# Fitting a minibinder to a SnoaL-like protein

A binding site that mixes hydrocarbon side chains with charged groups and exposed backbone poses a chemical problem: the binder must cover the nonpolar surface without leaving buried polar groups unpaired. A SnoaL-like domain-containing protein from Actinomycetes presents such a site to a 93-residue minibinder. All structures and binding effects described here are computed, and none is measured.

Target sequence: MTTELMEKAVRYLRRVESFDFPGMRAMCTHTATVWHNDGTGEQTIDENLEQLERMSGGGGAVALRYDITRQFQKPDEVLQQHVLHITLPDGSGAELPVAMYFRFRDGLIDRIEEYATMVRPEGGAVRDAG

Starting binder sequence: MDFLEEAAAFARSAIRKRGGTILRARRESENRYVILYRRDGETKVLVLERDPKGRISQKLYLKRGDELRLIAETPPGINFFGVAVNILAILAN

This is the structural model for those sequences.
Amino acid sequence: MTTELMEKAVRYLRRVESFDFPGMRAMCTHTATVWHNDGTGEQTIDENLEQLERMSGGGGAVALRYDITRQFQKPDEVLQQHVLHITLPDGSGAELPVAMYFRFRDGLIDRIEEYATMVRPEGGAVRDAG
Amino acid sequence: MDFLEEAAAFARSAIRKRGGTILRARRESENRYVILYRRDGETKVLVLERDPKGRISQKLYLKRGDELRLIAETPPGINFFGVAVNILAILAN
Repeated sequence: MTTELMEKAVRYLRRVESFDFPGMRAMCTHTATVWHNDGTGEQTIDENLEQLERMSGGGGAVALRYDITRQFQKPDEVLQQHVLHITLPDGSGAELPVAMYFRFRDGLIDRIEEYATMVRPEGGAVRDAG
Repeated sequence: MDFLEEAAAFARSAIRKRGGTILRARRESENRYVILYRRDGETKVLVLERDPKGRISQKLYLKRGDELRLIAETPPGINFFGVAVNILAILAN
């Protein structure tokens, strides 16, 4: 059993943590796409990376950390659950639960789908059934 | 819960974590959520707005009496992560 693709998915996120945009790009196919569940549609990997770089302020405005909790692999796909920890210079922060889907082609990332929410308190309560 | 409500819930939590007290939090329309809060002796209004493409941006006002003065704003966020970062950043004001 191989863990190669799961290791690549983790490596991609570690490169996000270090704001290594060229290293992230090098892991992706020429035509790779990114999708988020926020209704904003499809992006090319280049559009996604450009926007992430602008948001990061060159790496000084935010600190990111991914805590990987689960991974599952099929021959060319990885499904991963993690918590994204965000910290700003004033020490404020957030924790965002995320499911992330990776599709690979020839060992490179060809698609990323991110399923995230702003608020996901722990545990379900009976009141959600009403 | 739609994305605007989720962003508002995140903002309320972030305000409280910074020592703020929520005075009023209300959805004013399909695309607008308003949070009135107090922190460090100042009263502020955080407005979350959703554009026609569903992206969320924020404006922060300082409230003095009946007067509101815009003190910060964000562009629309690129995704959930971007909206969260924008909210945390605007609340530093």

The binder meets the target mainly through its two helices, the loop before helix 2, and strand 4. Each mutant is compared with the template, meaning the best design so far, and its replacements are carried forward only if it ranks higher.

## 1. F10L/F80L

The double mutant F10L/F80L ranks lower than the template. In the starting binder, Phe10 of helix 1 lies against target Ala94 and Met118, while Phe80 of helix 2 meets target Asn37, Ala116, Thr117 and Met118. Leucine keeps both positions hydrophobic but exchanges flat rings for smaller, branched groups. No reliable complex is predicted, and the effects of the two replacements cannot be separated.

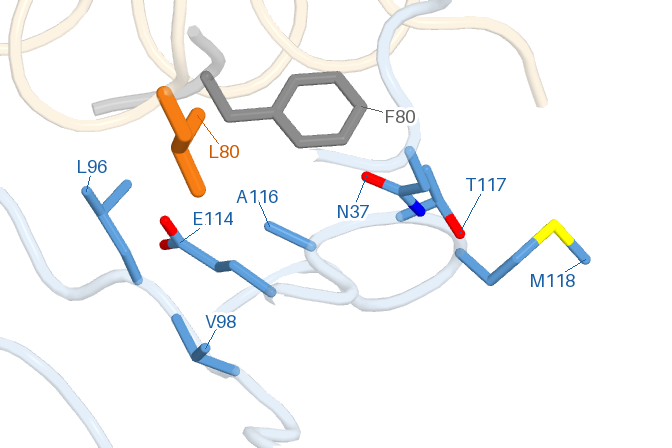
F80L is shown near target Asn37, Ala116, Thr117 and Met118, with the old side chain gray, the new one orange and target residues blue. These views use one predicted model apiece and draw its polar contacts as dashes; the text goes by what most predictions agree on, which may be fewer bonds.

## 2. A7I

A7I, in helix 1, also ranks lower. Binder Ala7 only grazes target Met118, and the isoleucine mutant cannot be placed on the target with confidence. A bulky, β-branched side chain may crowd a space suited to a methyl group.

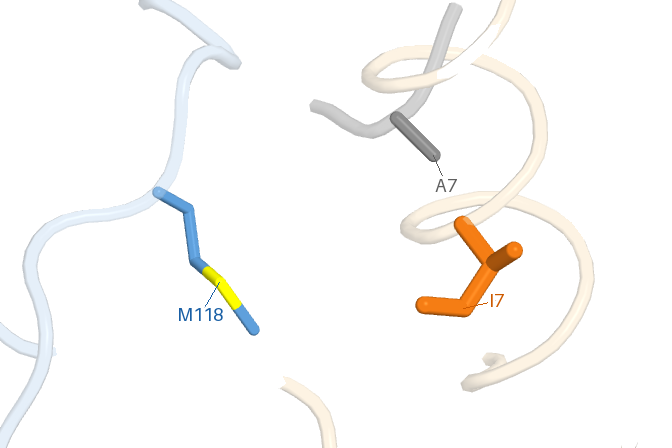
A7I is shown beside target Met118.

## 3. I87L/L88N

Combining I87L/L88N in helix 2 lowers the rank. Binder Ile87 has no consistent target contact, whereas binder Leu88 rests against the target's own Leu88 and Gly93. The mutant's binding geometry is uncertain. A polar amide at a nonpolar contact is a plausible cause, although this pair alone cannot establish it.

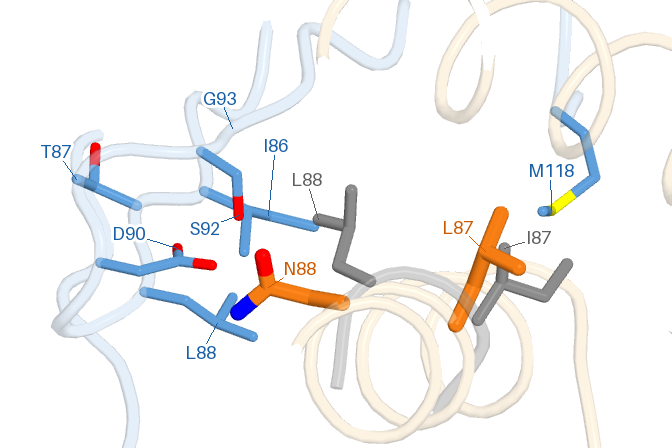
I87L/L88N is laid onto the template's pose near target Ile86, Leu88 and Gly93.

## 4. L88N

On its own, L88N still ranks lower, again without a dependable model of the complex. This replacement is therefore unfavorable even when binder Ile87 is intact. Asparagine is close to leucine in size, but burying its amide against target Leu88 would probably sacrifice hydrogen bonds to water with little return.

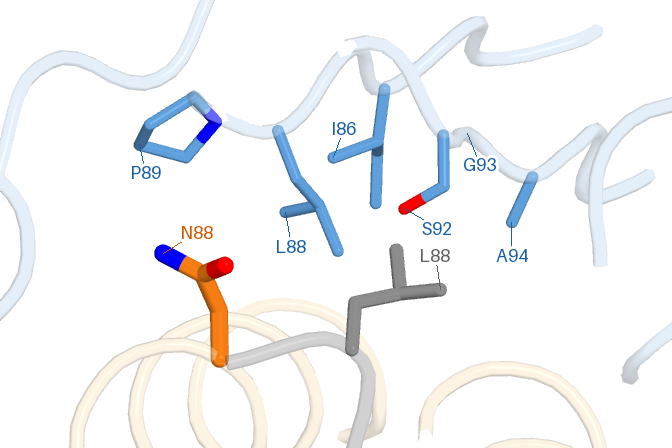
L88N is shown with target Leu88, Ser92 and Gly93.

## 5. L88Y

The L88Y mutant ranks lower as well. Tyrosine offers ample nonpolar surface, yet no trustworthy arrangement emerges to replace leucine's contacts with target Leu88 and Gly93. Together with L88N, this suggests that the position depends on both hydrophobicity and shape.

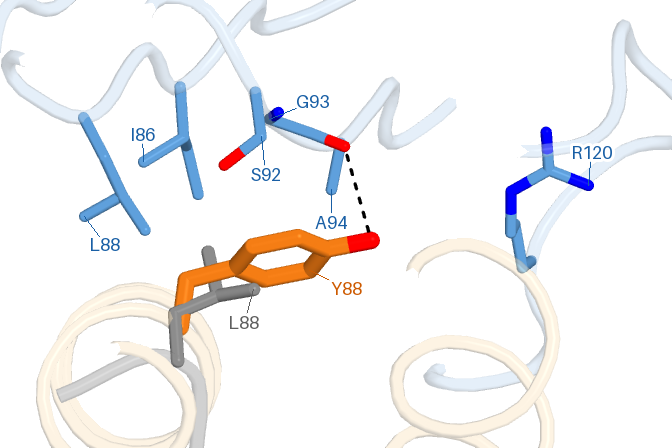
L88Y is shown with target Leu88, Gly93 and Ala94.

## 6. N79S

The loop replacement N79S ranks lower. Binder Asn79 lies against target His36 and hydrogen-bonds to it, while the serine mutant has no well-defined bound position. Serine remains polar but may be too short to fill the space beside the histidine ring.

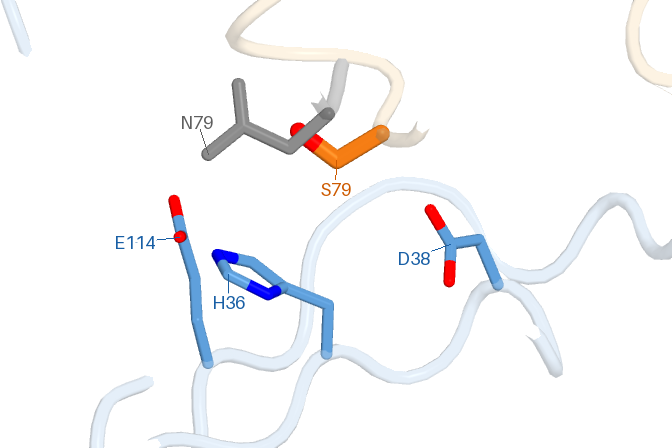
N79S is shown near target His36, Asp38 and Glu114.

## 7. A84G

With A84G in helix 2, the design ranks lower. Binder Ala84 makes only glancing contact with target Ile86, Leu96 and Met118, and the mutant's placement is unresolved. Glycine removes the methyl group facing this hydrophobic patch and tends to destabilize helices, so either effect could contribute.

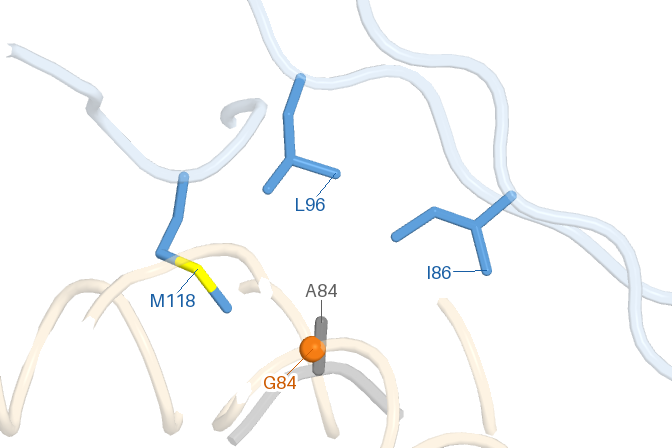
A84G is shown facing target Ile86, Leu96 and Met118.

## 8. G54N

G54N, in strand 4, ranks far higher. Binder Gly54 scarcely reaches target Asp38, but asparagine hydrogen-bonds to that residue's backbone and lies along target Gly39 and Thr40. Elsewhere, binder Phe80 gains contacts with target His36, Leu96 and Glu114.

Having a side chain here apparently lets the strand rest on the target loop and may help seat the rest of the binder. The G54N mutant becomes the template.

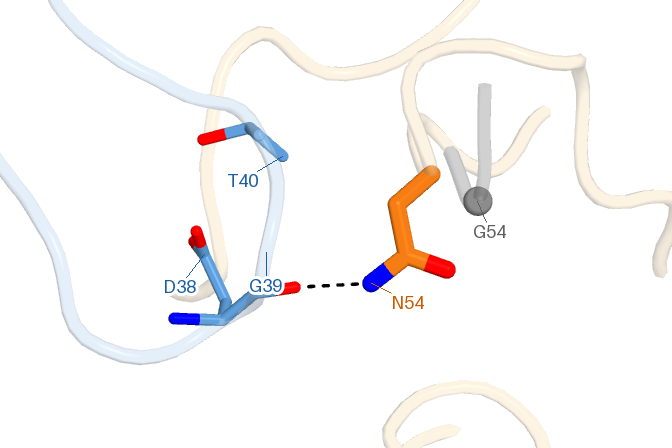
G54N is shown beside target Asp38, Gly39 and Thr40.

## 9. I78S/F80A

The pair I78S/F80A ranks far higher than the new template. In the binder loop, Ile78 leans on target Gln51 and hydrogen-bonds through its backbone to target Thr40; serine instead hydrogen-bonds to Gln51. Binder Phe80 spreads across target His36, Asp38, Leu96, Glu114, Ala116 and Met118, of which alanine retains only Ala116.

Neighboring contacts also shift. The hydrogen bond from binder Asn54 moves to the backbone of target Gly39, and binder Asn79 exchanges its hydrogen bond to target His36 for one between its own backbone and target Asp38. Binder Phe81 gains target Val62, while binder Val85 loses its packing against target Met55.

Serine may suit the glutamine better, and removing a large ring from beside acidic groups may ease the fit, but neither replacement is tested alone. Both join G54N in the template.

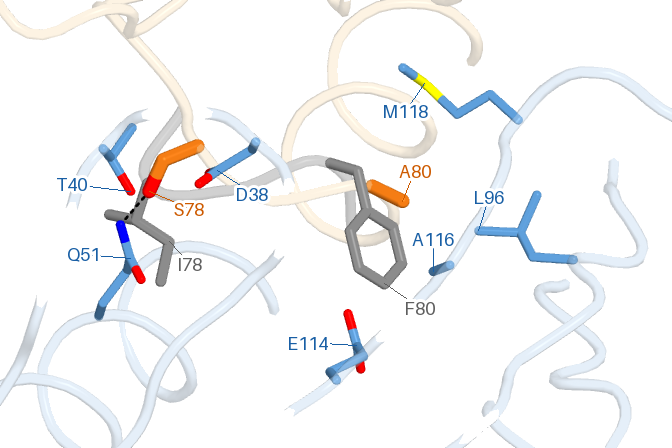
I78S/F80A is shown with target Thr40, Gln51, Glu114, Ala116 and Met118.

## 10. A84V

The A84V mutant ranks higher. Where alanine only brushes target Ile86, Leu96 and Met118, valine packs against them, although binder Val85 loses its close contact with Ile86. The added methyl groups probably fill a hydrophobic gap, which agrees with the lower rank of glycine here. The template now carries G54N/I78S/F80A/A84V.

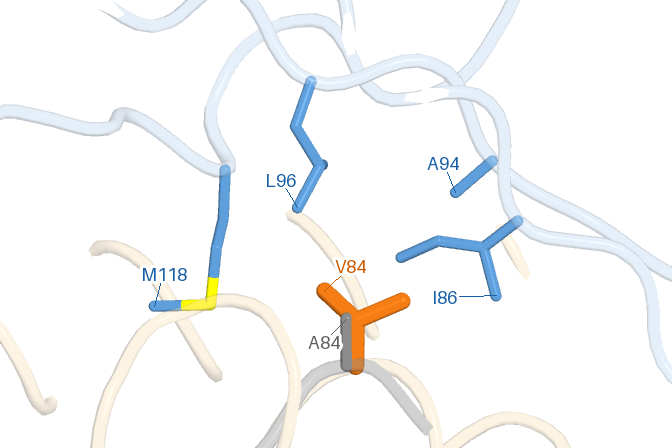
A84V is shown among target Ile86, Leu96 and Met118.

## 11. F10D/V84L

F10D/V84L ranks far lower. In the template, binder Phe10 covers target Ala94 and binder Val84 fits against target Ile86, Leu96 and Met118; the mutant yields no credible complex. Aspartate brings charge to a nonpolar contact, and leucine may overfill the space that valine occupies. Either or both could explain the drop.

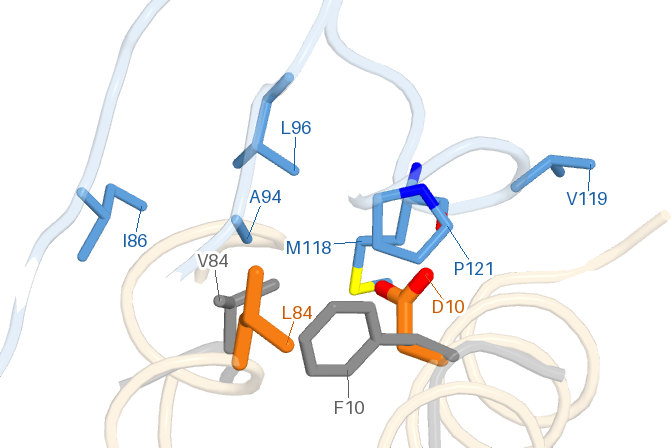
F10D/V84L is laid onto the template's pose near target Ile86, Ala94, Leu96 and Met118.

## 12. N79H

N79H leaves the rank about the same. Histidine preserves the binder loop's packing against target His36 and its backbone hydrogen bond to target Asp38. It hydrogen-bonds to His36, whereas asparagine bonds to target Gln51. The exchange appears roughly even, and the template keeps Asn79.

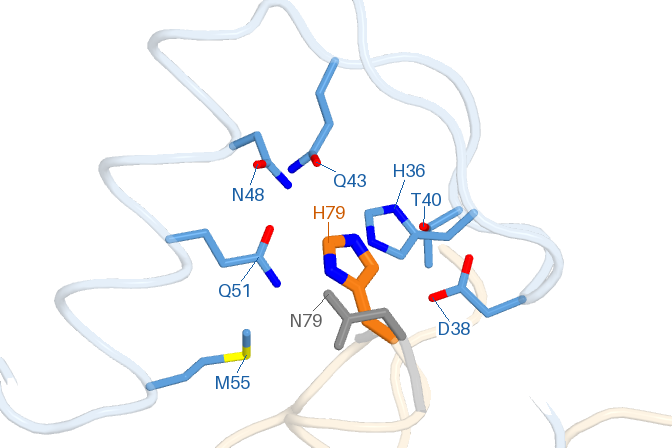
N79H is shown with target His36, Asp38 and Gln51.

## 13. R18M/N79L

The R18M/N79L mutant ranks lower. Binder Arg18, in helix 1, forms a salt bridge with target Asp90 and a hydrogen bond with target Ser92, while methionine finds no lasting partner. Binder Leu79 keeps the backbone bond to target Asp38 and touches target His36, Gln51 and Met55, but gives up the hydrogen bond to Gln51. Binder Glu6 also loses its bond to target Thr117. The lost polar interactions probably outweigh the added packing, though each replacement's share is unknown.

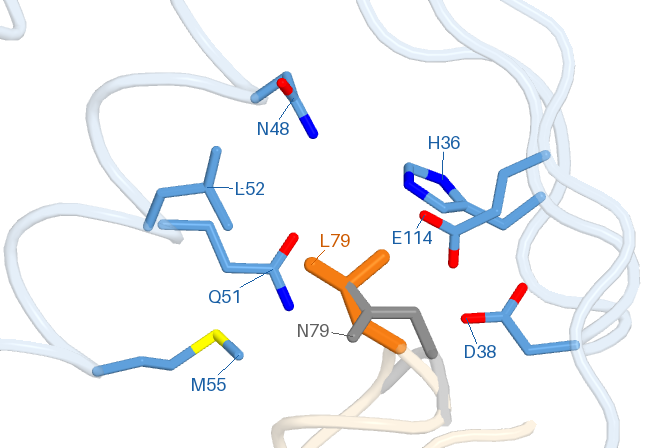
N79L is shown with target His36, Asp38, Gln51 and Met55.

## 14. N54H

N54H ranks about level with the template. Histidine still lies along target Gly39 and Thr40 but lacks asparagine's hydrogen bond to the Gly39 backbone. Covering this loop may thus matter more than making that particular bond. Binder Asn54 is retained.

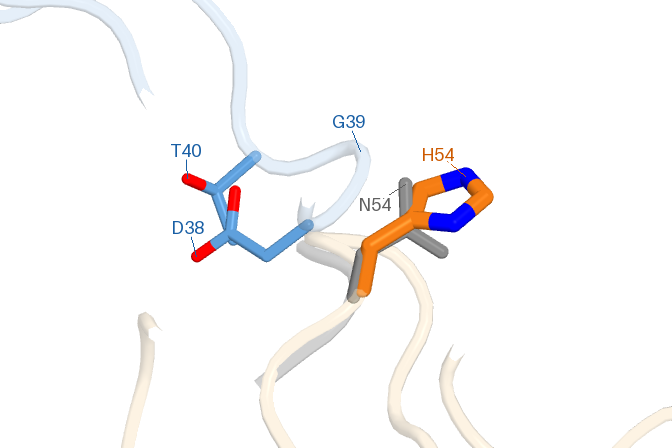
N54H is shown beside target Asp38, Gly39 and Thr40.

## 15. F10Y

Adding a hydroxyl through F10Y lowers the rank. Phenylalanine contacts target Ala94, whereas tyrosine contacts target Met118. Binder Val84 loses target Ile86, while binder Val85 gains target Val62. The hydroxyl may shift the ring enough to disturb the packing of helix 2.

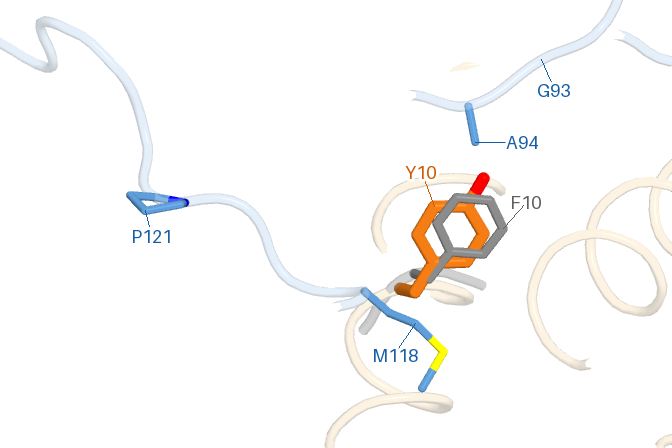
F10Y is shown near target Ala94 and Met118.

## 16. K17A

The helix 1 replacement K17A ranks far lower. Binder Lys17 has no persistent contact with the target, and the mutant gives no reliable bound structure. The contacts do not explain this result.

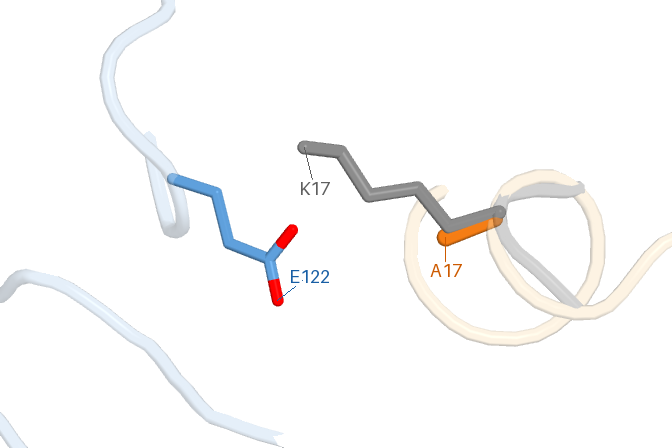
K17A is laid onto the template's pose, with target Glu122 drawn.

## 17. S78D/V85A

S78D/V85A ranks lower than the template. Aspartate keeps serine's hydrogen bond to target Gln51 and adds packing against it. Binder Val85 lightly touches target Met55, Val62, Ile86 and Leu88, while alanine grazes only the last, and binder Phe81 loses target Leu84. The cost could come from partly burying a charge, from thinner hydrophobic packing, or from both.

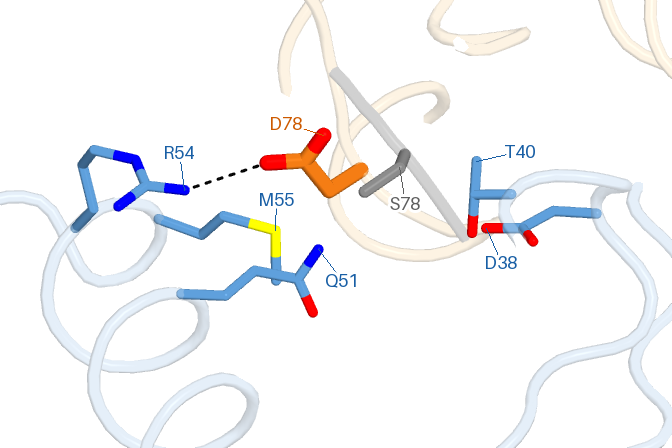
S78D is shown with target Thr40, Gln51 and Met55.

## 18. V83N/L88V

With V83N/L88V in helix 2, the design ranks far lower. Binder Val83 normally meets target Met118, and binder Leu88 meets target Leu88 and Gly93; how the mutant would sit is unclear. Asparagine adds polarity to one nonpolar contact, and valine shortens the reach at the other. This fits the earlier sensitivity of position 88 without isolating either effect.

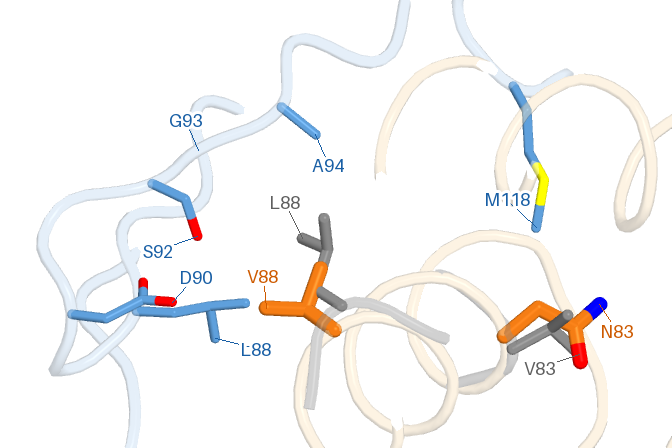
V83N/L88V is shown near target Leu88, Gly93 and Met118.

## 19. R55Q

R55Q, in strand 4, leaves the rank essentially unchanged. In this template binder Arg55 only skims target Thr40, and glutamine makes similarly faint contact with target Thr40 and Gln51. The positive charge seems to contribute little, and the replacement is not carried forward.

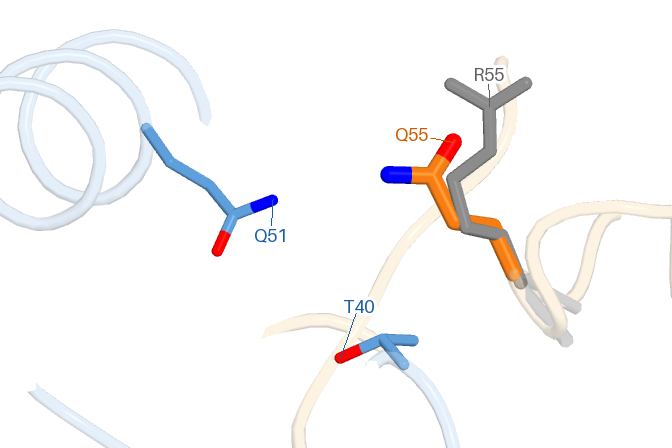
R55Q is shown near target Thr40 and Gln51.

## The design and its interface

The best design overall is G54N/I78S/F80A/A84V. It ranks far higher than the start, and its interface is predicted with confidence.

Final binder sequence: MDFLEEAAAFARSAIRKRGGTILRARRESENRYVILYRRDGETKVLVLERDPKNRISQKLYLKRGDELRLIAETPPGSNAFGVVVNILAILAN

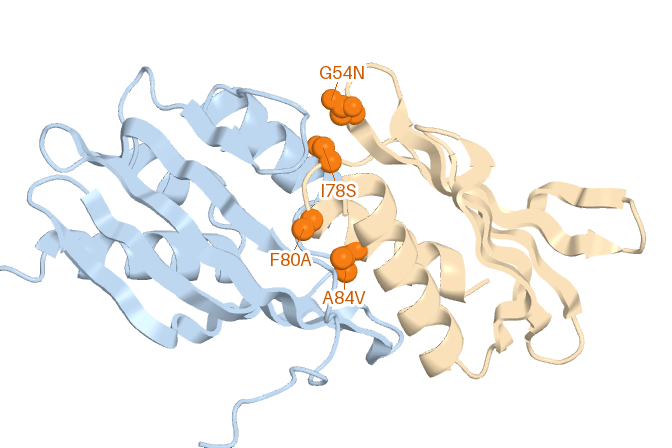
The whole final complex is shown with the target pale blue, the binder pale orange and the side chains of G54N/I78S/F80A/A84V as orange spheres.

The predictions favor a closely fitted hydrophobic face on helix 2. Binder Phe81, never itself replaced, sits among target Leu52, Met55, Val62, Leu64, Leu84 and Ile86. Valine is preferred to alanine at binder position 84, and leucine to asparagine or tyrosine at 88. Binder Phe3, Ala7 and Val83 gather around target Met118, while binder Phe10 covers target Ala94.

Around this face, the modelled interface favors polar partners: binder Arg18 for target Asp90 and Ser92, and binder Glu6 for target Thr117. Asparagine or histidine serves at binder position 54, against target Gly39 and Thr40, and at 79, against target His36. Small residues at binder positions 78 and 80, serine and alanine, are favored as a pair.

Within the binder, the predictions disfavor glycine at 54 or 84, isoleucine at 7, tyrosine at 10, serine at 79 and, for reasons the contacts do not reveal, alanine at 17. More broadly, they favor keeping polar groups off the hydrophobic face and matching each side chain to the space available.